# Antibody Fv variants against RNA polymerase subunit omega

The target was DNA-directed RNA polymerase subunit omega from a Chthoniobacterales bacterium.

Target sequence (residues cited without a chain prefix): MNPMLLEKARETVGNDKILVNLVSRRVRQLNATSRPLVEVEPGMGFIDIALKEIGEGKLSARGRAADSAAAA

Starting Fv (heavy chain HC and light chain LC, each numbered sequentially): VH: EVQLVESGGGLVQPGGSLRLSCAASEFIDDVDVMSWVRQAPGKGLEWVSVIQVGDITKYADSVKGRFTISRDNSKNTLYLQMNSLRAEDTGVYYCARHSPSGIEYWGQGTLVTVSS VL: DIQMTQSPSSLSASVGDRVTITCQASQDIDTDLNWYQQKPGKAPKLLIFDATSLLTGVPSRFSASGSGTDFTFTISSLQPEDIATYYCHQTYSLPLTFGQGTRLEIK

Predicted starting complex, target first:
């Protein structure tokens, strides 16, 4: 787990329980072949990808692409 | 515009092999998620295999050990190597590219017939 | 494996009718359910993702609802071009499974 990605994600969400649930849900989605919403660097596992997505504001509260919320 | 064109289908005897190719009109890279989905004649859709970020590959149980998915990003091409083919592998094989919404972009398919 | 059961297997309706297709998952899949349309001789086309969200360009007569195990797909006013087989598809976990399909015909 990348500590810089974790810290950025914690700042973005502001609640560690919400963060854990969002990461868990997003990792399941990535495992089930959802496309990453960020650039992926060598050696990144799904936890780091999810943390980067959260830190970059790519996910909604349900672990989906945030820009889809405009269509709700 | 995403376009996918499958090729390499044909008639083959049980126990034989085929290699399917899928040419993509747009650049393929490490973060792209691509699948093969098949459809037996008159039947429904069956997901077969996926290649995802980091070239991680996964397979339906019915094809594990016999099929290998791969891609060559320099050629914008996805492959499915099919070995030890069986009659139940007969069907149209679709190449598909995933979006954040799901399996969104599909080719028109290539027919594989496994028959004596 | 998550089994997806569609009902009915086939149905015949008139232009202008409301058409409803249901899909039941063998376990809770949250909202990780997509709907596809497949016309004869063509590849499937994604219509609805995330149980309820219409893909851009999909006509508003198409809608869907549900979460958990029970999902519904509706065409509010059937058009001649809606002749197709419709599939639900779970994206919750591998293997990604489809329902058996519902063949829709015009009377």
């Amino acid at each position: 787990m990348n500590p810089m990605l974790l810290e950025k994600a914690r700042e973005t969400v502001g609640n560690d329980k919400i963060l854990v649930n969002l990461v868990s849900r997003r990792v399941r989605q990535l495992n089930a072949t959802s496309r990453p919403l960020v650039e992926v660097e060598p050696g990144m596992g799904f936890i780091d990808i999810a943390l980067k997505e959260i830190g970059e504001g790519k996910l909604s509260a349900r672990g989906r692409a945030a820009d889809s919320a405009a269509a709700a | 515009e995403v376009q996918l064109v499958e090729s390499g289908g044909g008639l083959v005897q049980p126990g034989g092999s085929l290699r399917l190719s899928c040419a993509a009109s747009e650049f393929i890279d490490d973060v792209d998620v691509m699948s093969w989905v098949r459809q037996a004649p008159g039947k429904g859709l069956e997901w077969v295999s996926v290649i995802q970020v980091g070239d991680i590959t996964k397979y339906a149980d019915s094809v594990k050990g016999r099929f290998t998915i791969s891609r060559d990003n320099s050629k914008n091409t996805l492959y499915l190597q099919m070995n030890s083919l069986r009659a139940e592998d007969t069907g149209v094989y679709y190449c598909a590219r995933h979006s954040p919404s799901g399996i969104e972009y599909w080719g028109q398919g290539t027919l594989v017939t496994v028959s004596s | 494996d998550i089994q997806m059961t569609q009902s009915p297997s086939s149905l015949s309706a008139s232009v202008g009718d409301r058409v409803t297709i249901t899909c039941q998952a063998s376990q809770d899949i949250d909202t990780d359910l997509n709907w596809y349309q497949q016309k004869p001789g063509k590849a499937p086309k994604l219509l609805i993702f995330d149980a309820t969200s219409l893909l851009t360009g999909v006509p508003s007569r198409f809608s869907a609802s549900g979460s958990g195990t029970d999902f519904t797909f509706t065409i509010s006013s059937l058009q001649p071009e809606d002749i197709a087989t419709y599939y639900c598809h779970q994206t919750y976990s591998l293997p990604l499974t489809f329902g058996q399909g519902t063949r829709l015909e015009i009377k």

All structures and binding effects described here were computed, and none is an experimental observation.

## 1. LC Y92L

LC Tyr92, in CDR-L3, lay against Arg28 and hydrogen-bonded to it through its backbone. With leucine there, the variant came out behind in the prediction. It could not be placed reliably, but an aromatic face plausibly supported the arginine better than a branched aliphatic chain.

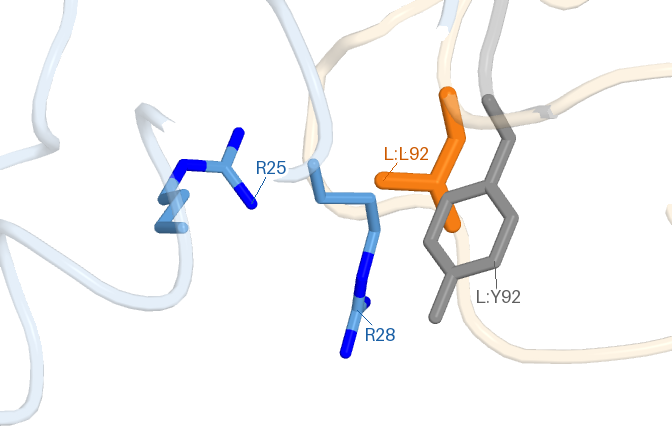
LC Y92L near Arg25 and Arg28, with the old side chain gray, the new one orange and target residues blue. In every panel, a dashed line is a polar contact in that particular model; the text follows the consensus of the predictions, so the two can differ.

## 2. HC D32E

HC Asp32, in CDR-H1, formed a salt bridge with Arg35. Lengthening it to glutamate left the prediction about level. The bridge survived, suggesting some latitude in the acid's reach, and aspartate stayed.

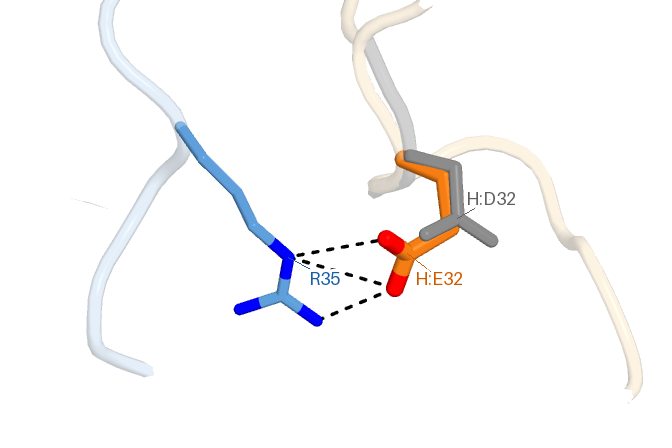
HC D32E beside Arg35.

## 3. HC D32Q, LC D30Q, LC D32Y

These changes replaced acids paired with arginines: HC Asp32 with Arg35, LC Asp30 with Arg25, and LC Asp32 with Arg28 and Arg64. The variant fell far behind in the prediction and had no dependable binding mode. Losing so much negative charge against a basic surface was the likely cause, though each change's share was unknown.

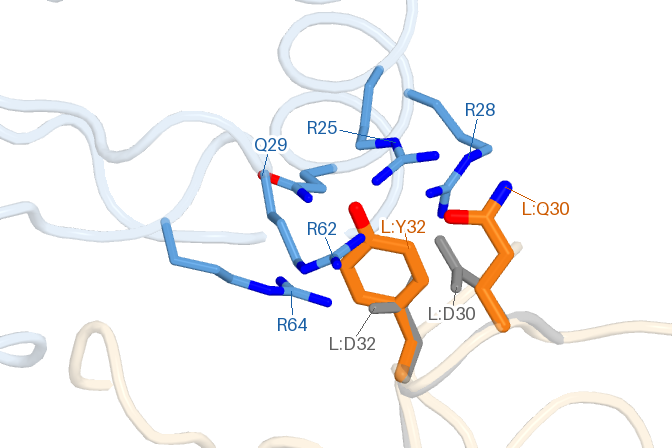
LC D32Y and LC D30Q, laid onto the earlier design's pose, near Arg25, Arg28 and Arg64.

## 4. HC V31F, HC V53F, LC D30Y

HC Val31 touched Val40, HC Val53 nestled among Pro36, Val40, Phe46 and Ile49, and LC Asp30 paired with Arg25. Making all three aromatic put the variant behind in the prediction. Its pose was uncertain; crowding of the hydrophobic patch and loss of the acid were both possible reasons.

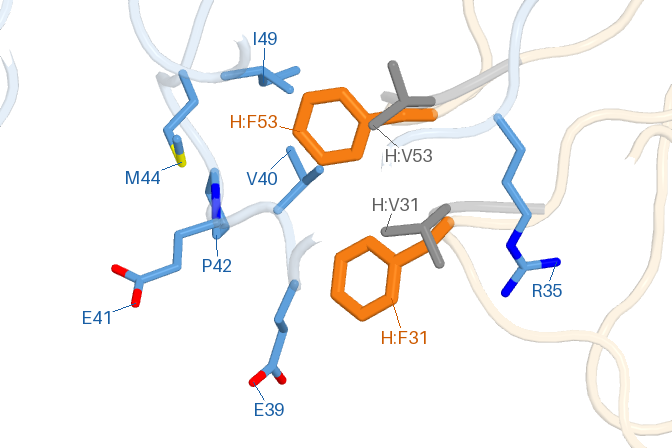
HC V53F and HC V31F around Val40, Met44 and Ile49.

## 5. HC P100Y

HC Pro100, in CDR-H3, rested against Leu37. The tyrosine variant came out ahead in the prediction and became the working design. HC Tyr100 reached Arg26, Arg64 and Ala65 as well as Leu37, and hydrogen-bonded to Ser34 and the backbone of Gly63 and Ala65. HC Ser99 gained a main-chain bond with Arg35, and LC Thr31 bonded to Arg25. The broad, polar-tipped ring probably covered surface that proline could not, outweighing the lost bridge between LC Asp32 and Arg64.

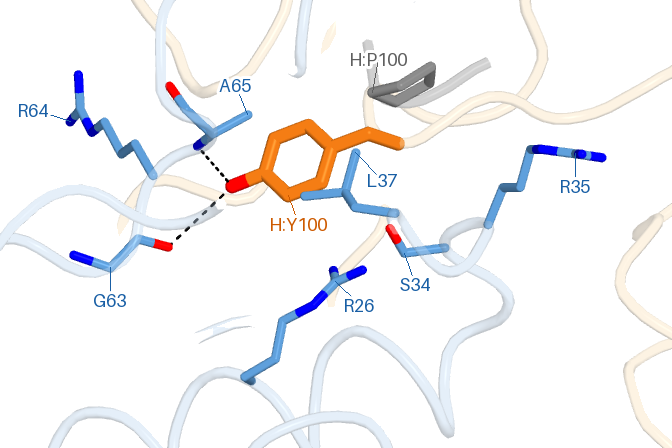
HC P100Y among Arg26, Ser34, Leu37, Arg64 and Ala65.

## 6. HC V50H, LC D50S, LC Y92G

HC Val50 contacted Thr33, LC Asp50 bridged Arg25 and Arg64, and LC Tyr92 leaned on Arg28. In the prediction, this combination finished far behind the working design. No trustworthy pose emerged, and the simultaneous changes to nonpolar, charged and aromatic contacts could not be disentangled.

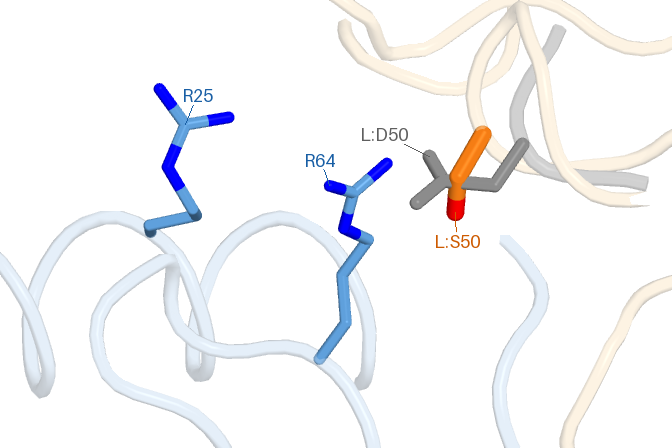
LC D50S near Arg25 and Arg64.

## 7. HC S99N, LC T31Y, LC L55Q

HC Ser99 held the main-chain bond with Arg35, LC Thr31 bonded to Arg25, and LC Leu55 made no lasting target contact. Together the changes came out ahead in the prediction, and all were carried forward.

HC Asn99 kept the backbone bond, LC Tyr31 bonded to Arg62 and lay along Arg64, and LC Gln55 stayed clear of the target. HC Gln52 gained bonds to the backbone of Asn31 and Ala32, while the bridge from LC Asp50 to Arg64 disappeared. The interface may have settled differently, but no single change could be credited.

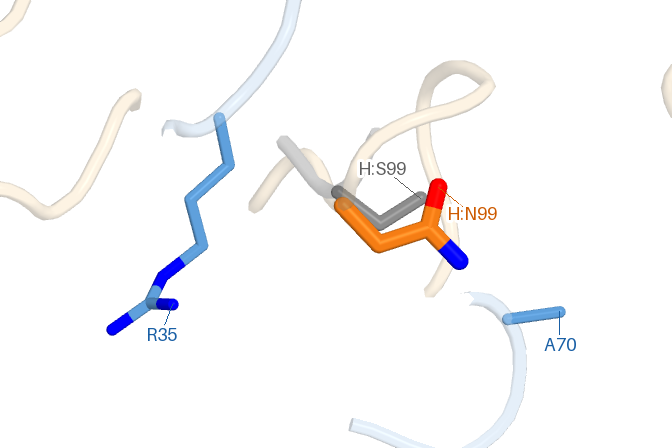
HC S99N with Arg35 and Ala70.

## 8. HC D29Q, HC V53R, LC L94N

HC Asp29 grazed Arg35, HC Val53 sat against Pro36, Val40 and Phe46, and LC Leu94 covered Ala32. The prediction placed this variant far behind. HC Gln29 bonded to Arg35, but HC Arg53 lost Pro36 and Phe46 while reaching the Met44 backbone, and LC Asn94 only brushed the target. The new hydrogen bonds apparently did not repay the lost nonpolar contact.

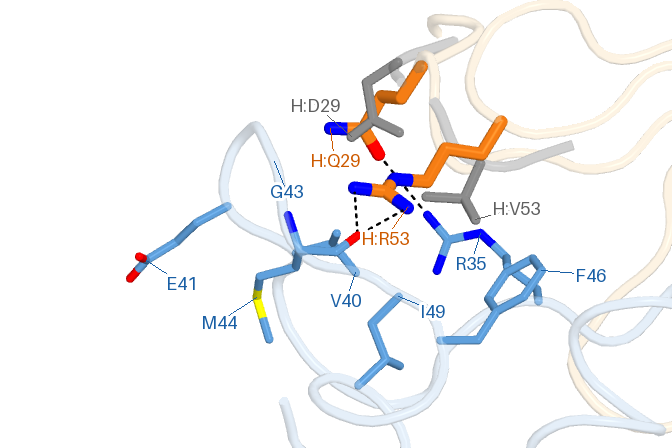
HC V53R and HC D29Q near Arg35, Val40, Met44 and Phe46.

## 9. LC Y31N

LC Tyr31, in CDR-L1, bonded to Arg62 and touched Arg64. Asparagine came out neither ahead nor behind in the prediction, so tyrosine remained. LC Asn31 kept only the Arg64 contact, suggesting that neither the ring nor its bond to Arg62 was essential.

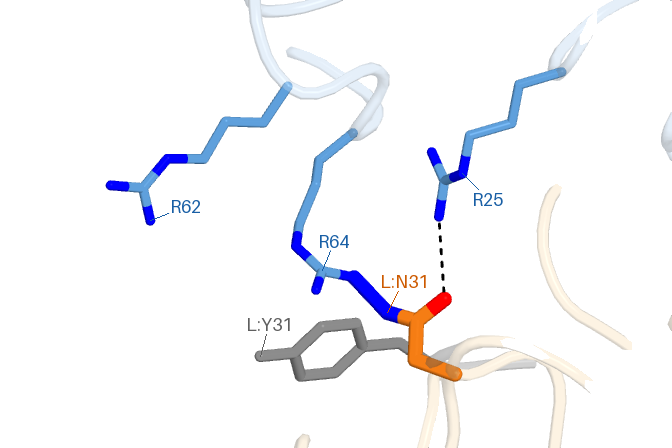
LC Y31N near Arg25, Arg62 and Arg64.

## 10. HC N99S, HC Y100P, LC Y31T

These changes restored starting residues where HC Asn99 bonded to Arg35, HC Tyr100 spanned Arg26, Gln29, Leu37 and the Arg64 loop, and LC Tyr31 met Arg62 and Arg64. The reversion landed far behind in the prediction. Salt bridges to Arg64 returned, but proline no longer reached Arg26 or Gln29, and HC Gln52 lost its bonds to Asn31 and Ala32. Given variant 5, removing HC Tyr100 probably explained part of the drop.

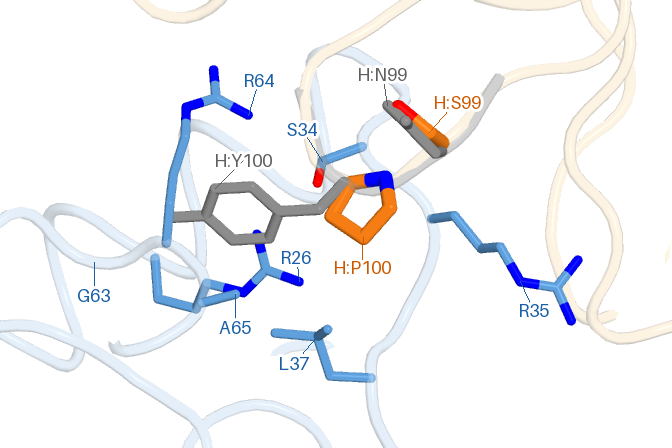
HC Y100P and HC N99S near Arg26, Arg35, Leu37 and Arg64.

## 11. LC D30Q

LC Asp30 formed a salt bridge with Arg25. Changed alone to glutamine, it left the variant behind in the prediction. The amide hydrogen-bonded to Arg25 and Arg28, and LC Asp32 picked up a bridge to Arg25. Even so, a neutral group seemed a poor substitute for an acid beside these arginines.

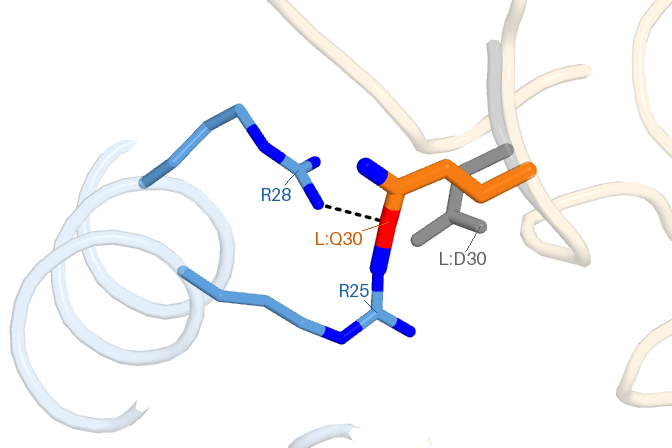
LC D30Q beside Arg25 and Arg28.

## 12. LC L96I

LC Leu96, in CDR-L3, touched Thr33. Its isomer isoleucine came out ahead in the prediction and joined the working design. The Thr33 contact persisted and HC Val53 regained Ile49, although HC His98 lost its hydrogen bond to Thr33 and HC Tyr100 let go of Ala65. A subtle improvement in fit was possible, but the contacts gave no clear explanation.

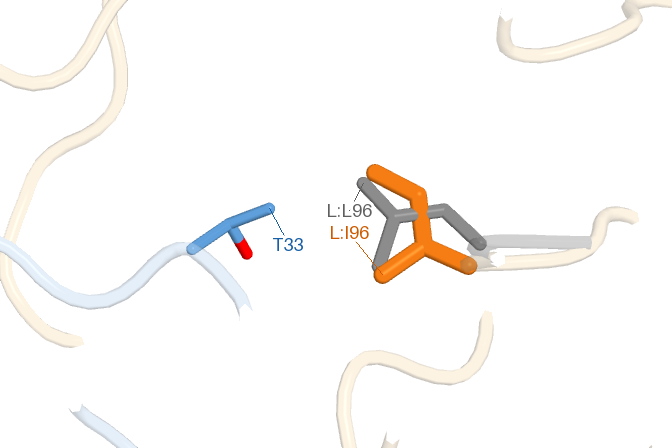
LC L96I against Thr33.

## 13. LC L94Y

LC Leu94 lay over Ala32. Tyrosine sent the variant far behind in the prediction. It retained that contact and bonded to the Ala32 backbone, and LC Asp30 bridged Arg25 and Arg28. However, HC Val50 lost Thr33, and HC Val53 lost Val40 and Ile49. The larger ring may have levered the target away from the heavy chain.

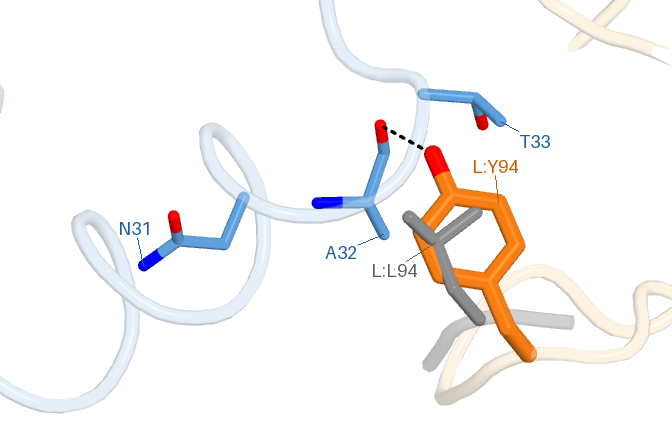
LC L94Y near Asn31, Ala32 and Thr33.

## 14. HC V33I, HC S35R, LC Y92G

HC Val33 touched Thr33 and Arg35, HC Ser35 had no consistent target contact, and LC Tyr92 supported Arg28. This set came out far behind in the prediction, with no well-defined pose. Arginine at a normally buried HC position could have disturbed the Fv, while glycine again removed the ring beside Arg28.

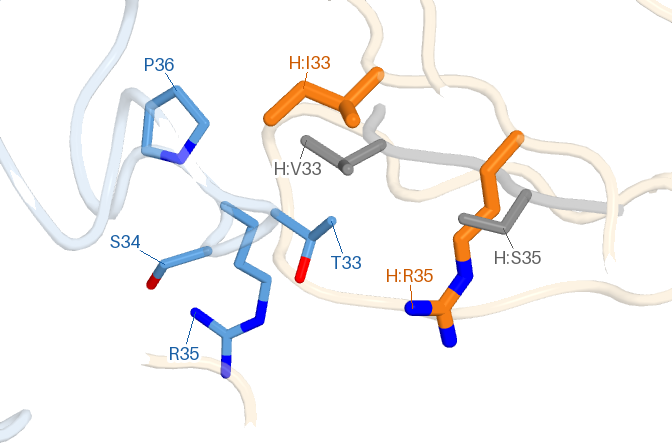
HC V33I and HC S35R near Thr33 and Arg35.

## 15. LC S93Y

LC Ser93 only skimmed Ala32. With tyrosine, the prediction was essentially unchanged, and serine was kept. The ring reached Arg28 and LC Asp30 bridged Arg25, but extra contact with an already engaged arginine apparently added little.

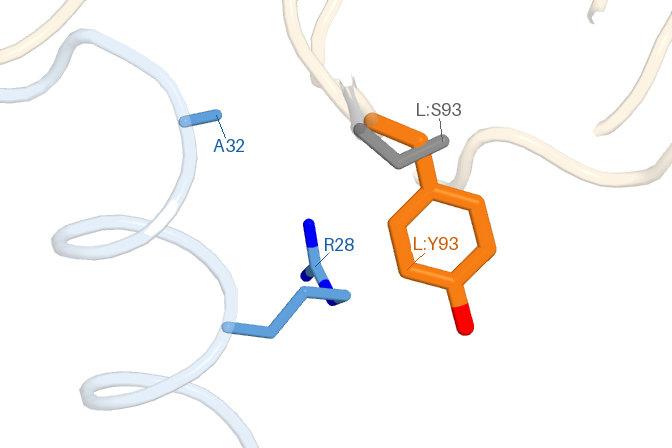
LC S93Y near Arg28 and Ala32.

## 16. HC V31E, LC D30E, LC Y31W

HC Val31 touched Val40, LC Asp30 now only brushed Arg25 and Arg28, and LC Tyr31 had no persistent contact. The variant drew level in the prediction and was not adopted. LC Glu30 bridged Arg28, and LC Trp31 lay against Arg25 and Arg62. HC Glu31 bonded to the Val40 backbone but approached the like-charged Glu39, so gains and costs may have cancelled.

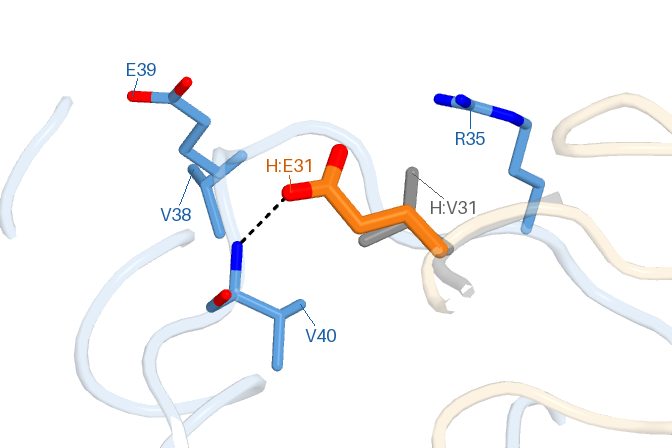
HC V31E near Glu39 and Val40.

## 17. HC V31M

HC Val31 still rested on Val40. Methionine made no appreciable difference to the prediction, so valine stayed. The longer chain added Glu39 while HC Val53 lost Ile49, perhaps an even trade.

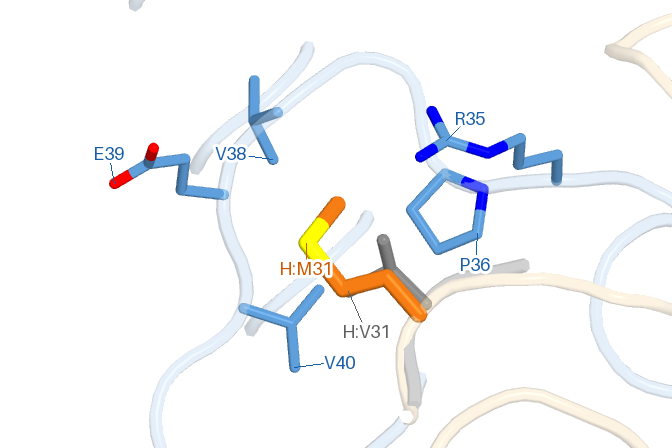
HC V31M near Glu39 and Val40.

## The final design and what the target wants

Variant 12 was the best overall and came out far ahead of the start in the prediction, with a confidently modelled interface. It carried HC S99N, HC P100Y, LC T31Y, LC L55Q and LC L96I.

Final sequence: VH: EVQLVESGGGLVQPGGSLRLSCAASEFIDDVDVMSWVRQAPGKGLEWVSVIQVGDITKYADSVKGRFTISRDNSKNTLYLQMNSLRAEDTGVYYCARHNYSGIEYWGQGTLVTVSS VL: DIQMTQSPSSLSASVGDRVTITCQASQDIDYDLNWYQQKPGKAPKLLIFDATSLQTGVPSRFSASGSGTDFTFTISSLQPEDIATYYCHQTYSLPITFGQGTRLEIK

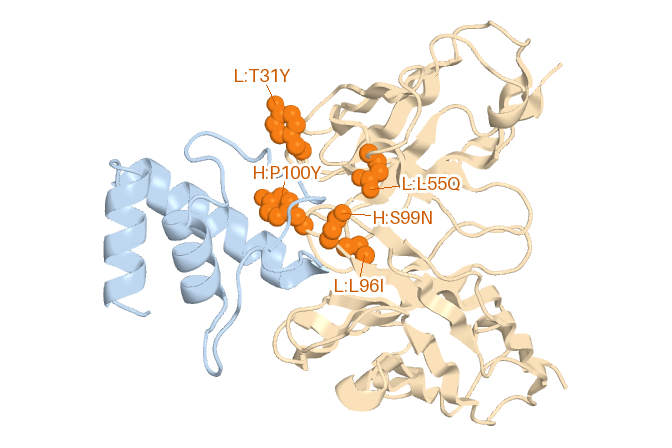
The final complex, with the target pale blue, the binder pale orange and side chains that differ from the start as orange spheres.

The predictions favored tyrosine at HC 100, lying against Arg26, Leu37 and Leu59 and bonding to Gln29 and Ser34, with the backbone of HC 99 holding Arg35. They also favored compact aliphatic residues: HC Val53 on the patch of Pro36, Val40, Phe46 and Ile49, LC Leu94 over Ala32, and HC Val33, HC Val50 and LC Ile96 around Thr33. Of these, only LC 94 and LC 96 were tested alone.

The arginines appeared best served by acids at HC 32 for Arg35, LC 32 for Arg28 and LC 30 near Arg25, together with the ring of LC Tyr92 against Arg28. HC 31, LC 31 and LC 93 tolerated substitutions without predicted gain. The predictions argued against neutralizing those acids, removing the ring at LC 92, or placing bulky or polar side chains at HC 53 and LC 94, even when they offered a new hydrogen bond.